# Mutations in a nanobody directed at a putative Se/S carrier protein-like domain

The site on this target, a putative Se/S carrier protein-like domain-containing protein, posed a mixed chemical problem. Leucines that favor burial lay among acidic side chains and backbone groups that need water or a hydrogen-bonding partner, so a binder had to cover the former without stranding the latter. All structures and outcomes described here were predicted by computation, and none was measured.

Target sequence: MKYLATFYTHFDATKYHKYIRKKGAMASLKPMPRKLSSSCGSCVVFTMAGELPLEELLTADVERLYQVDGDDYLLLGENE

Starting nanobody (VHH): EVQLVESGGGLVQAGGSLRLSCVASGITLSDGLNAWYRQPPGNERDWVATIQSGKTKYADSVKGRFTVSRDNAKNTLYLQMNSLEPEDTATYYCWDNRYHIWGQGTLVTVSS

Modelled complex:
Amino acid sequence: MKYLATFYTHFDATKYHKYIRKKGAMASLKPMPRKLSSSCGSCVVFTMAGELPLEELLTADVERLYQVDGDDYLLLGENE
Amino acid sequence: EVQLVESGGGLVQAGGSLRLSCVASGITLSDGLNAWYRQPPGNERDWVATIQSGKTKYADSVKGRFTVSRDNAKNTLYLQMNSLEPEDTATYYCWDNRYHIWGQGTLVTVSS
Repeated sequence: MKYLATFYTHFDATKYHKYIRKKGAMASLKPMPRKLSSSCGSCVVFTMAGELPLEELLTADVERLYQVDGDDYLLLGENE
Repeated sequence: EVQLVESGGGLVQAGGSLRLSCVASGITLSDGLNAWYRQPPGNERDWVATIQSGKTKYADSVKGRFTVSRDNAKNTLYLQMNSLEPEDTATYYCWDNRYHIWGQGTLVTVSS
């Protein structure tokens, strides 16, 4: 499963990058894709084997969580 | 064969309610991540709601009006839509994240 998480701040993105790697993801901190917008210019793109609970992926610091499928992004959830 | 089939759409007056159903076959929905999306006429598909293991998330535009649920005995995902508005007019699709499949959609038309 390939995901993309967006954040309100760059600090939250760096914190999540460390967090999700501890959960077993292969993760990279990357610039936001041109197709998407967010509050900051950084996102975390990650892959995991299997499916984790949404509450573990969409933590309070995440703005939006997407499933990535090639060049397509499917919103799975968002925080206020 | 894995399949999702939506139903329950139709014409309803503003302020009304509808319940959409999404029946799954070839898979068991129980603890998986499922979601509802909608595509208004002439517009892109919008996220509506997500459910996984009883946990739910909603788009701001539907929060408090729509409820997603799942009935394991019937292998069916539901979307209860209350206080419908003309802006809710769309084709509604269900999604299974594990199998990456869509249903064919069910049309909801909300008249003023």

Residues were numbered sequentially along each chain, without an antibody numbering scheme. In the starting model, the binder's framework residues Tyr37, Trp47 and Trp102, together with Trp95 of CDR3, covered the target strand running from Leu74 to Glu78. CDR2 lay against the target segment from Leu52 to Leu58. Each variant was made from the running best, initially this starting design.

## Asn97Gln

With Asn97Gln swapped into CDR3, the nanobody ended up a much stronger predicted binder. Asparagine had only grazed target Met1, Tyr3, Glu51, Gln67 and Leu76. Glutamine, longer by a methylene, rested against target Met1 and hydrogen-bonded to Tyr3 and Gln67. Nearby, binder Trp95 gained packing against target Gln67 and Leu76, and binder His100 formed a hydrogen bond to target Asp69. The extra reach probably brought the amide to its partners and helped seat the loop. This variant became the running best.

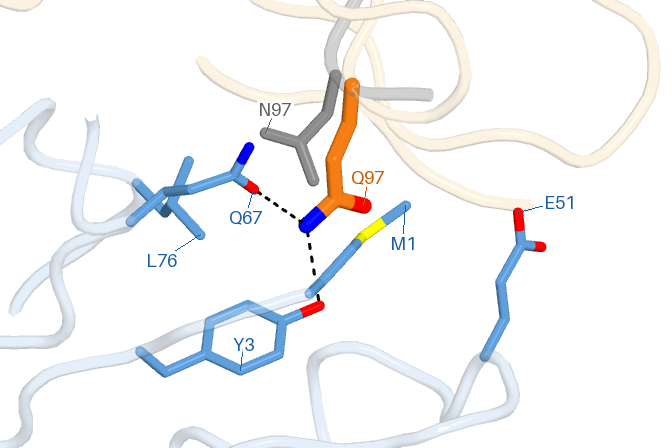
Asn97Gln is shown with the old side chain in gray, the new one in orange, and target Met1, Tyr3, Glu51, Gln67 and Leu76 in blue. Dashes in these pictures mark polar contacts in a single prediction; the text follows the consensus of the predictions, so the two can differ.

## Gly32Asn/Gly54Ser

Once Gly32Asn/Gly54Ser was introduced, the modelled interaction persisted essentially unaltered. Neither binder position, 32 in CDR1 or 54 in CDR2, made a lasting contact with the target before or after, which plausibly explained the tolerance. The pair was not kept.

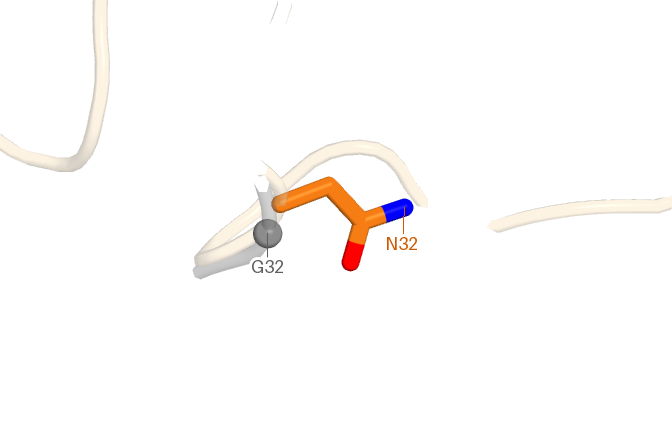
Gly32Asn is shown with no target residue near enough to be drawn.

## Lys55Arg

When Lys55Arg was made, the nanobody was predicted to bind about equally well. The CDR2 lysine had only brushed target Glu55, a helical residue, whereas arginine lay against it and formed a salt bridge. Such an ion pair may do little more than repay the cost of displacing water and ordering a long side chain. The running best was unchanged.

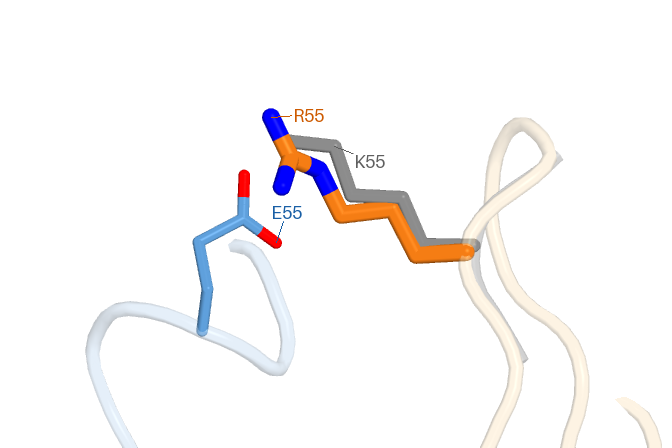
Lys55Arg is shown beside target Glu55.

## Gln52Phe/Lys57Asn

Carrying Gln52Phe/Lys57Asn in CDR2, the binder was expected to attach far less firmly. Binder Gln52 had contacted target Pro53 and hydrogen-bonded to the backbone of target Leu54; phenylalanine touched both but could not supply that bond. Binder Lys57 had lain along target Leu58 and bonded to Asn79, whereas the shorter asparagine bonded to the backbone of target Glu78. Either exchange could have caused the decline, and both were discarded.

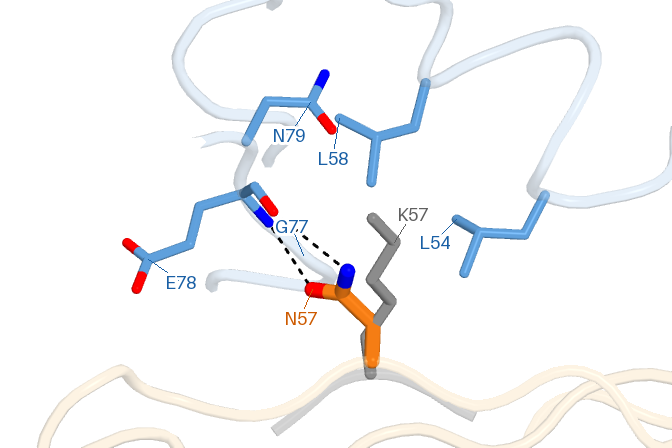
Lys57Asn is shown with target Leu54, Leu58, Gly77, Glu78 and Asn79.

## Thr50Leu/Lys55His

Introduced into CDR2, Thr50Leu/Lys55His severely impaired predicted binding. The variant could not be placed reliably on the target, so its contacts were unknown. Binder Thr50 had hydrogen-bonded to the backbone of target Leu76, while binder Lys55 had scarcely reached target Glu55. Replacing a small hydroxyl-bearing residue with a larger hydrocarbon may have disturbed the fit against the strand, although the histidine could also have contributed. The pair was dropped.

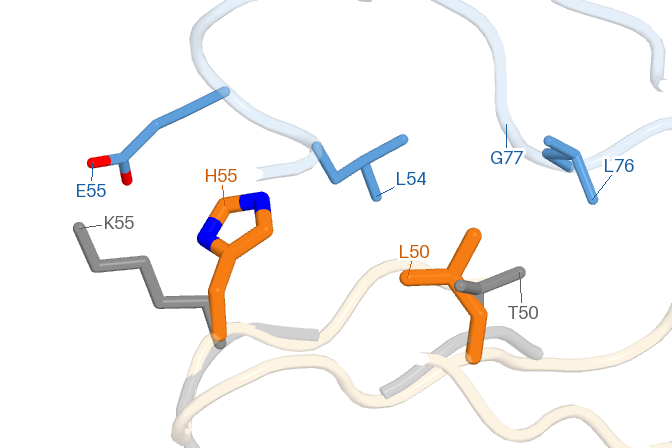
Thr50Leu/Lys55His is laid onto the earlier design's pose, with target Leu54, Glu55, Leu76 and Gly77.

## Leu33Tyr/Lys57Leu

Swapping in Leu33Tyr/Lys57Leu gave a much weaker predicted binder, with no dependable bound arrangement. Leu33 in the binder's CDR1 had lightly touched target Leu54 and Leu76, where tyrosine might have been too bulky. Leucine at binder position 57 could in principle have met target Leu58, but could not reproduce the lysine's hydrogen bond to Asn79. These effects were not separable, and neither mutation was retained.

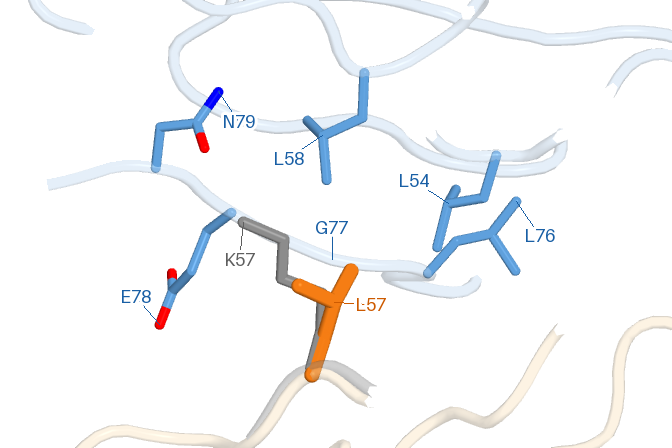
Lys57Leu is laid onto the earlier design's pose, with target Leu54, Leu58, Leu76, Gly77, Glu78 and Asn79.

## Gln97Thr/Arg98Asn

Once Gln97Thr/Arg98Asn was introduced into CDR3, the computed interaction weakened sharply. Threonine touched target Gln67 and bonded to it through the binder backbone, but lost the glutamine's contacts with target Met1 and Tyr3. Binder Arg98 had formed a salt bridge with target Glu51, whereas asparagine merely skimmed Met1 and Glu51. Binder Trp95 also lost its packing against target Gln67 and Leu76. New hydrogen bonds from binder Leu33 and Gln52 apparently did not compensate, and the running best stood.

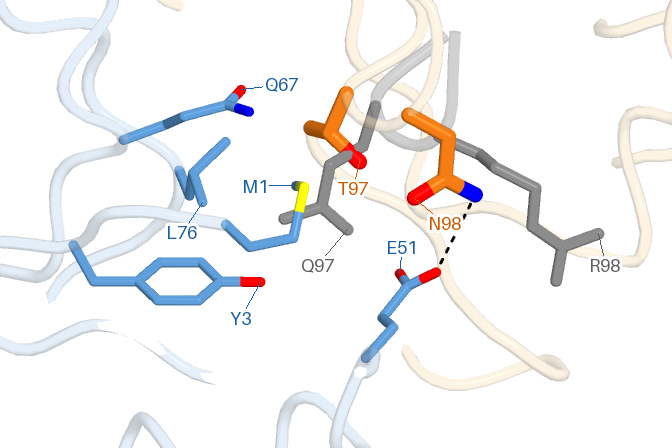
Gln97Thr/Arg98Asn is shown with target Met1, Tyr3, Glu51, Gln67 and Leu76.

## Gln97Glu

When Gln97Glu was made, the nanobody was predicted to bind far worse, and no trustworthy complex emerged. Glutamate matches glutamine in length, but is negatively charged and lacks the amide's hydrogen-bond donor. It probably could not sustain the same bonding to target Tyr3 and Gln67, and may have been repelled by target Glu51. Reach alone thus appeared insufficient, and glutamine stayed.

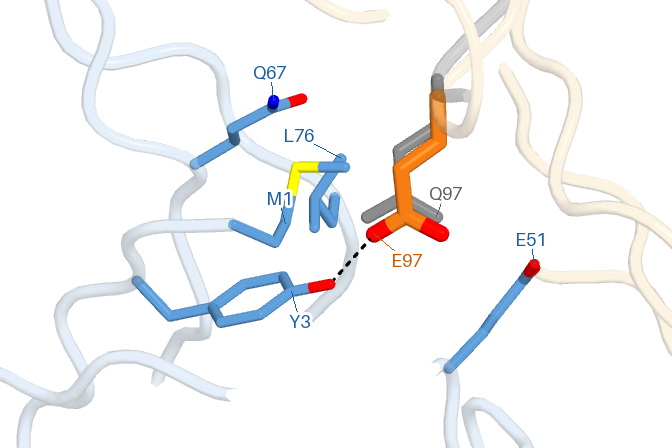
Gln97Glu is laid onto the earlier design's pose, with target Met1, Tyr3, Glu51, Gln67 and Leu76.

## Thr50Trp/Arg98Ser

Carrying Thr50Trp/Arg98Ser, the binder was expected to attach much less firmly, and its position on the target was uncertain. Tryptophan put a large ring where binder Thr50 had bonded to the backbone of target Leu76. Serine removed the charge that binder Arg98 had paired with target Glu51. Crowding, the lost salt bridge or both may have been responsible, and the variant was set aside.

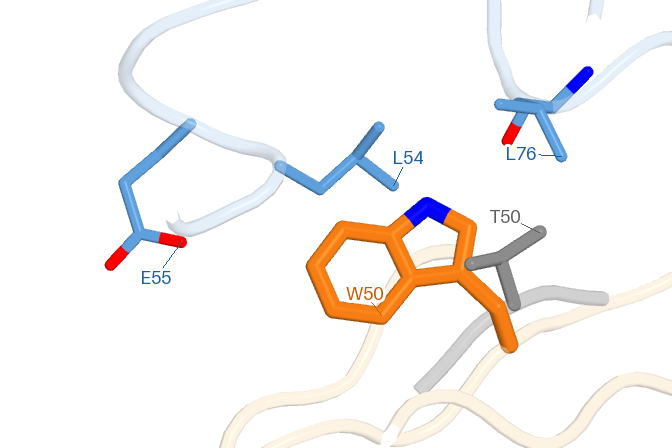
Thr50Trp is laid onto the earlier design's pose, with target Leu54, Glu55 and Leu76.

## Gln52Pro

Introduced alone, Gln52Pro impaired predicted binding. Proline sat against target Leu54, as binder Thr50 now did, but the glutamine's hydrogen bond to the Leu54 backbone and its contact with target Pro53 were gone. The added nonpolar contact seemed a poor substitute, and proline may also have constrained CDR2. It was not carried forward.

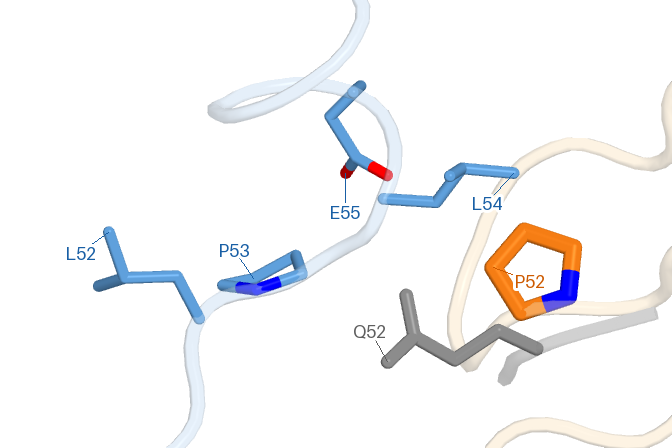
Gln52Pro is shown with target Leu52, Pro53, Leu54 and Glu55.

## Gly32Asn/Leu33Ile

With Gly32Asn/Leu33Ile swapped into CDR1, the nanobody ended up a stronger predicted binder. Leucine had only grazed target Leu54 and Leu76, whereas isoleucine settled against Leu54. Binder position 32 still made no lasting contact. The gain came despite lost packing between binder Gln52 and target Pro53, and between binder His100 and target Asp69. Isoleucine's branching may have fitted this hydrophobic surface better, but it was never tested alone, and the asparagine could have influenced the loop. Both mutations joined Asn97Gln in the running best.

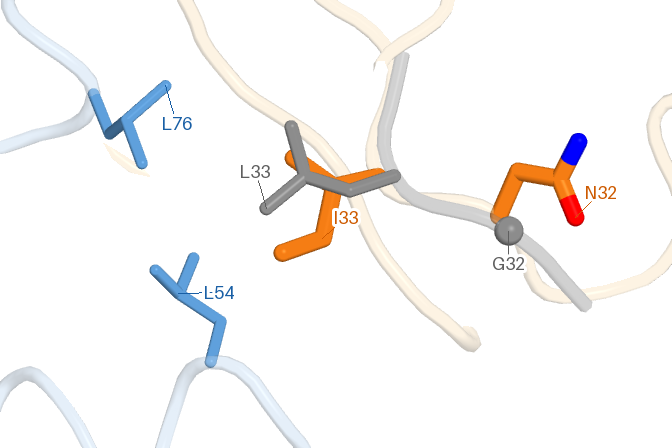
Gly32Asn/Leu33Ile is shown with target Leu54 and Leu76.

## Gln52Glu/Gln97Arg

Once Gln52Glu/Gln97Arg was introduced, the modelled interaction weakened greatly, leaving no credible binding geometry. Both mutations replaced a neutral amide with a charge. Glutamate at binder position 52 could not donate a hydrogen bond to the backbone of target Leu54, and arginine at 97 may have been too long to fit among target Met1, Tyr3 and Gln67. Their separate costs were unknown, and neither was kept.

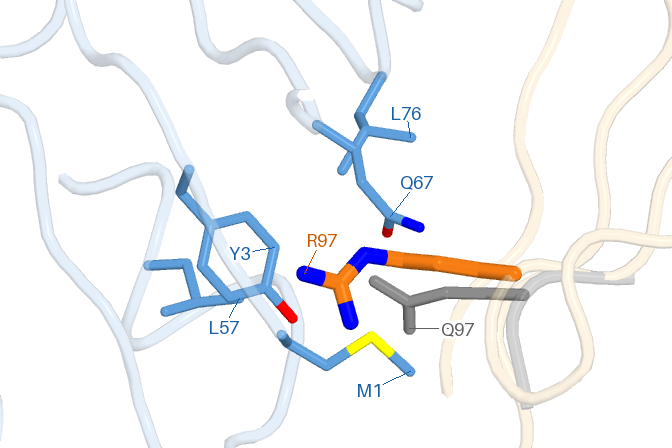
Gln97Arg is laid onto the earlier design's pose, with target Met1, Tyr3, Leu57, Gln67 and Leu76.

## Asp31Gly/Lys55Phe

When Asp31Gly/Lys55Phe was made, the nanobody was predicted to bind better. In the running best, binder Lys55 had lain against target Glu55 and formed a salt bridge with it. Phenylalanine gave up the ion pair but covered both target Leu54 and Glu55. Binder Gln52 also gained packing against target Leu54, and binder Trp47 bonded to the backbone of target Leu76.

Burying the leucine may have been worth more than pairing the charges. However, although binder position 31 in CDR1 had no steady contact in either form, removing an aspartate could have helped against an acidic site or altered the loop. The pair entered the running best together.

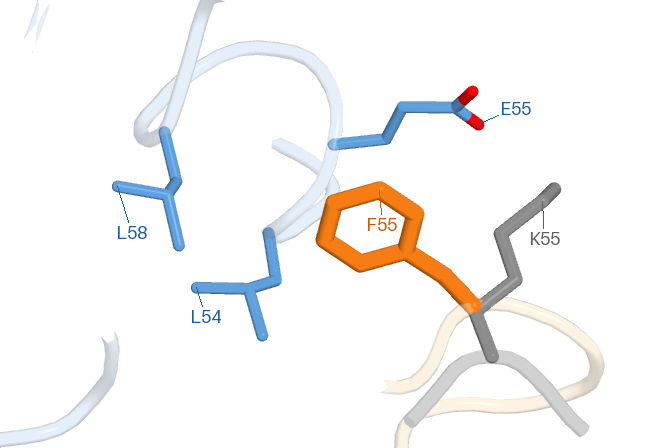
Lys55Phe is shown with target Leu54, Glu55 and Leu58.

## Phe55Arg/Gln97Ser

Carrying Phe55Arg/Gln97Ser, the binder was expected to attach far less firmly. Arginine restored the salt bridge to target Glu55 but lost the ring's contact with Leu54. Serine bonded to target Glu51 instead of engaging Met1, Tyr3 and Gln67. Binder Trp47 and His100 lost their hydrogen bonds to target Leu76 and Asp69, respectively, and new contacts from binder Ile33, Thr50 and Gln52 seemed insufficient to offset the losses. The variant was discarded.

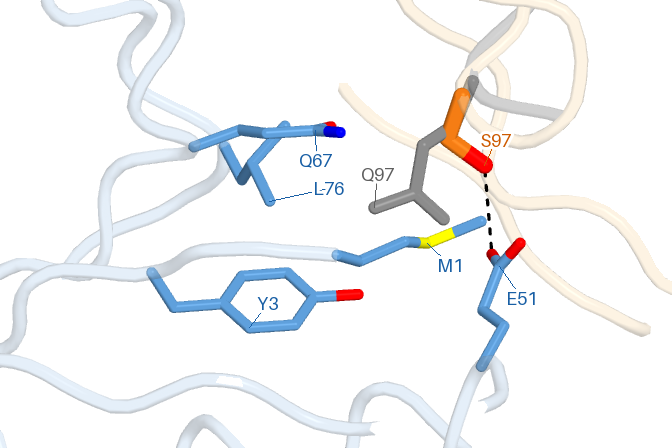
Gln97Ser is shown with target Met1, Tyr3, Glu51, Gln67 and Leu76.

## Phe55Lys/Gln97Asn

Introduced together, the reversions Phe55Lys/Gln97Asn greatly impaired predicted binding. Lysine hardly reached target Glu55 and no longer covered Leu54. Asparagine made only a backbone hydrogen bond to target Gln67, leaving Met1 and Tyr3 unengaged. Binder Thr50 and His100 gained contacts, but binder Tyr37 and Gln52 lost packing against target Leu74 and Leu54, respectively, and binder Trp47 lost its hydrogen bond to the strand. This spread suggested a shift across the interface, and the running best was retained.

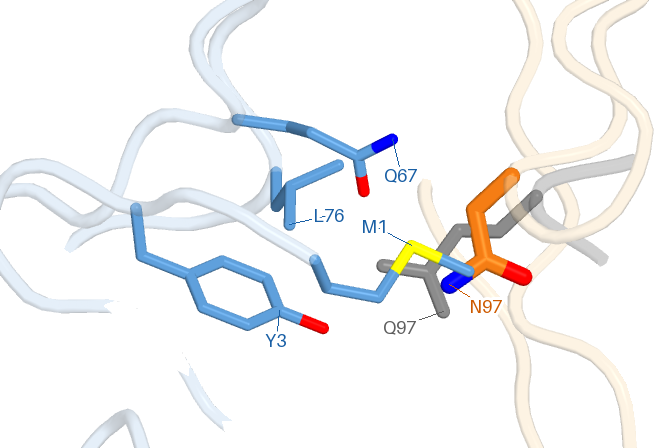
Gln97Asn is shown with target Met1, Tyr3, Gln67 and Leu76.

## Gln52Ser

Swapping in Gln52Ser gave a weaker predicted binder. Serine preserved both the packing against target Leu54 and the hydrogen bond to its backbone, so the local contacts did not explain the result. Hydrogen bonds from binder Trp47 to target Leu76 and from binder His100 to target Asp69 disappeared, perhaps because the binder shifted to accommodate the shorter side chain. The mutation was not kept.

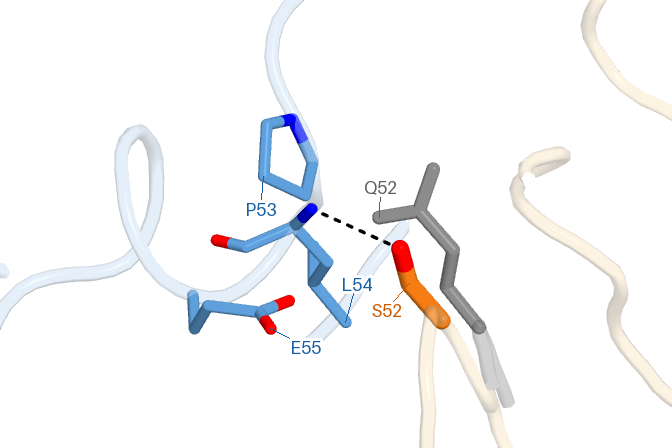
Gln52Ser is shown with target Pro53, Leu54 and Glu55.

## Asp31Gly/Gly32Asn/Leu33Ile/Lys55Phe/Asn97Gln

The best design overall combined these mutations. Its interface was modelled with confidence, and its predicted binding was far better than that of the starting nanobody.

Final sequence: EVQLVESGGGLVQAGGSLRLSCVASGITLSGNINAWYRQPPGNERDWVATIQSGFTKYADSVKGRFTVSRDNAKNTLYLQMNSLEPEDTATYYCWDQRYHIWGQGTLVTVSS

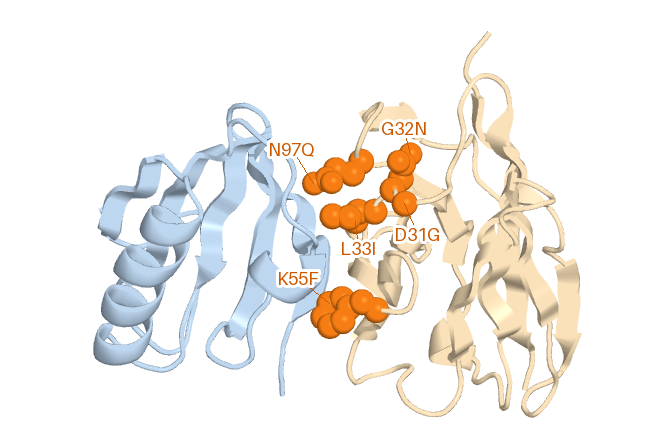
The final complex is shown with the target in pale blue, the binder in pale orange and the side chains that differ from the start as orange spheres.

## What the predictions favored

The modelled interface rested on aromatic binder residues, Tyr37, Trp47, Trp95 and Trp102, covering the target's leucine-rich strand, although these were never varied. The clearest preference was for glutamine at binder position 97, a neutral amide long enough to touch target Met1 and bond to Tyr3 and Gln67. Glutamine was also favored over proline and serine at binder position 52, beside the backbone of target Leu54.

Evidence elsewhere came mainly from paired mutations and was less certain. The predictions favored hydrophobic cover for target Leu54 from binder Ile33 and Phe55. They also favored keeping the binder's small, polar Thr50 at the backbone of target Leu76, its long Lys57 across target Leu58 and Asn79, and its positive Arg98 opposite target Glu51.

The changes to avoid were shorter or charged side chains at binder position 97 and, more tentatively, bulk at 50 or 33 and shorter, uncharged residues at 57 or 98. Although the site was acidic, adding a salt bridge to target Glu55 brought no predicted gain by itself.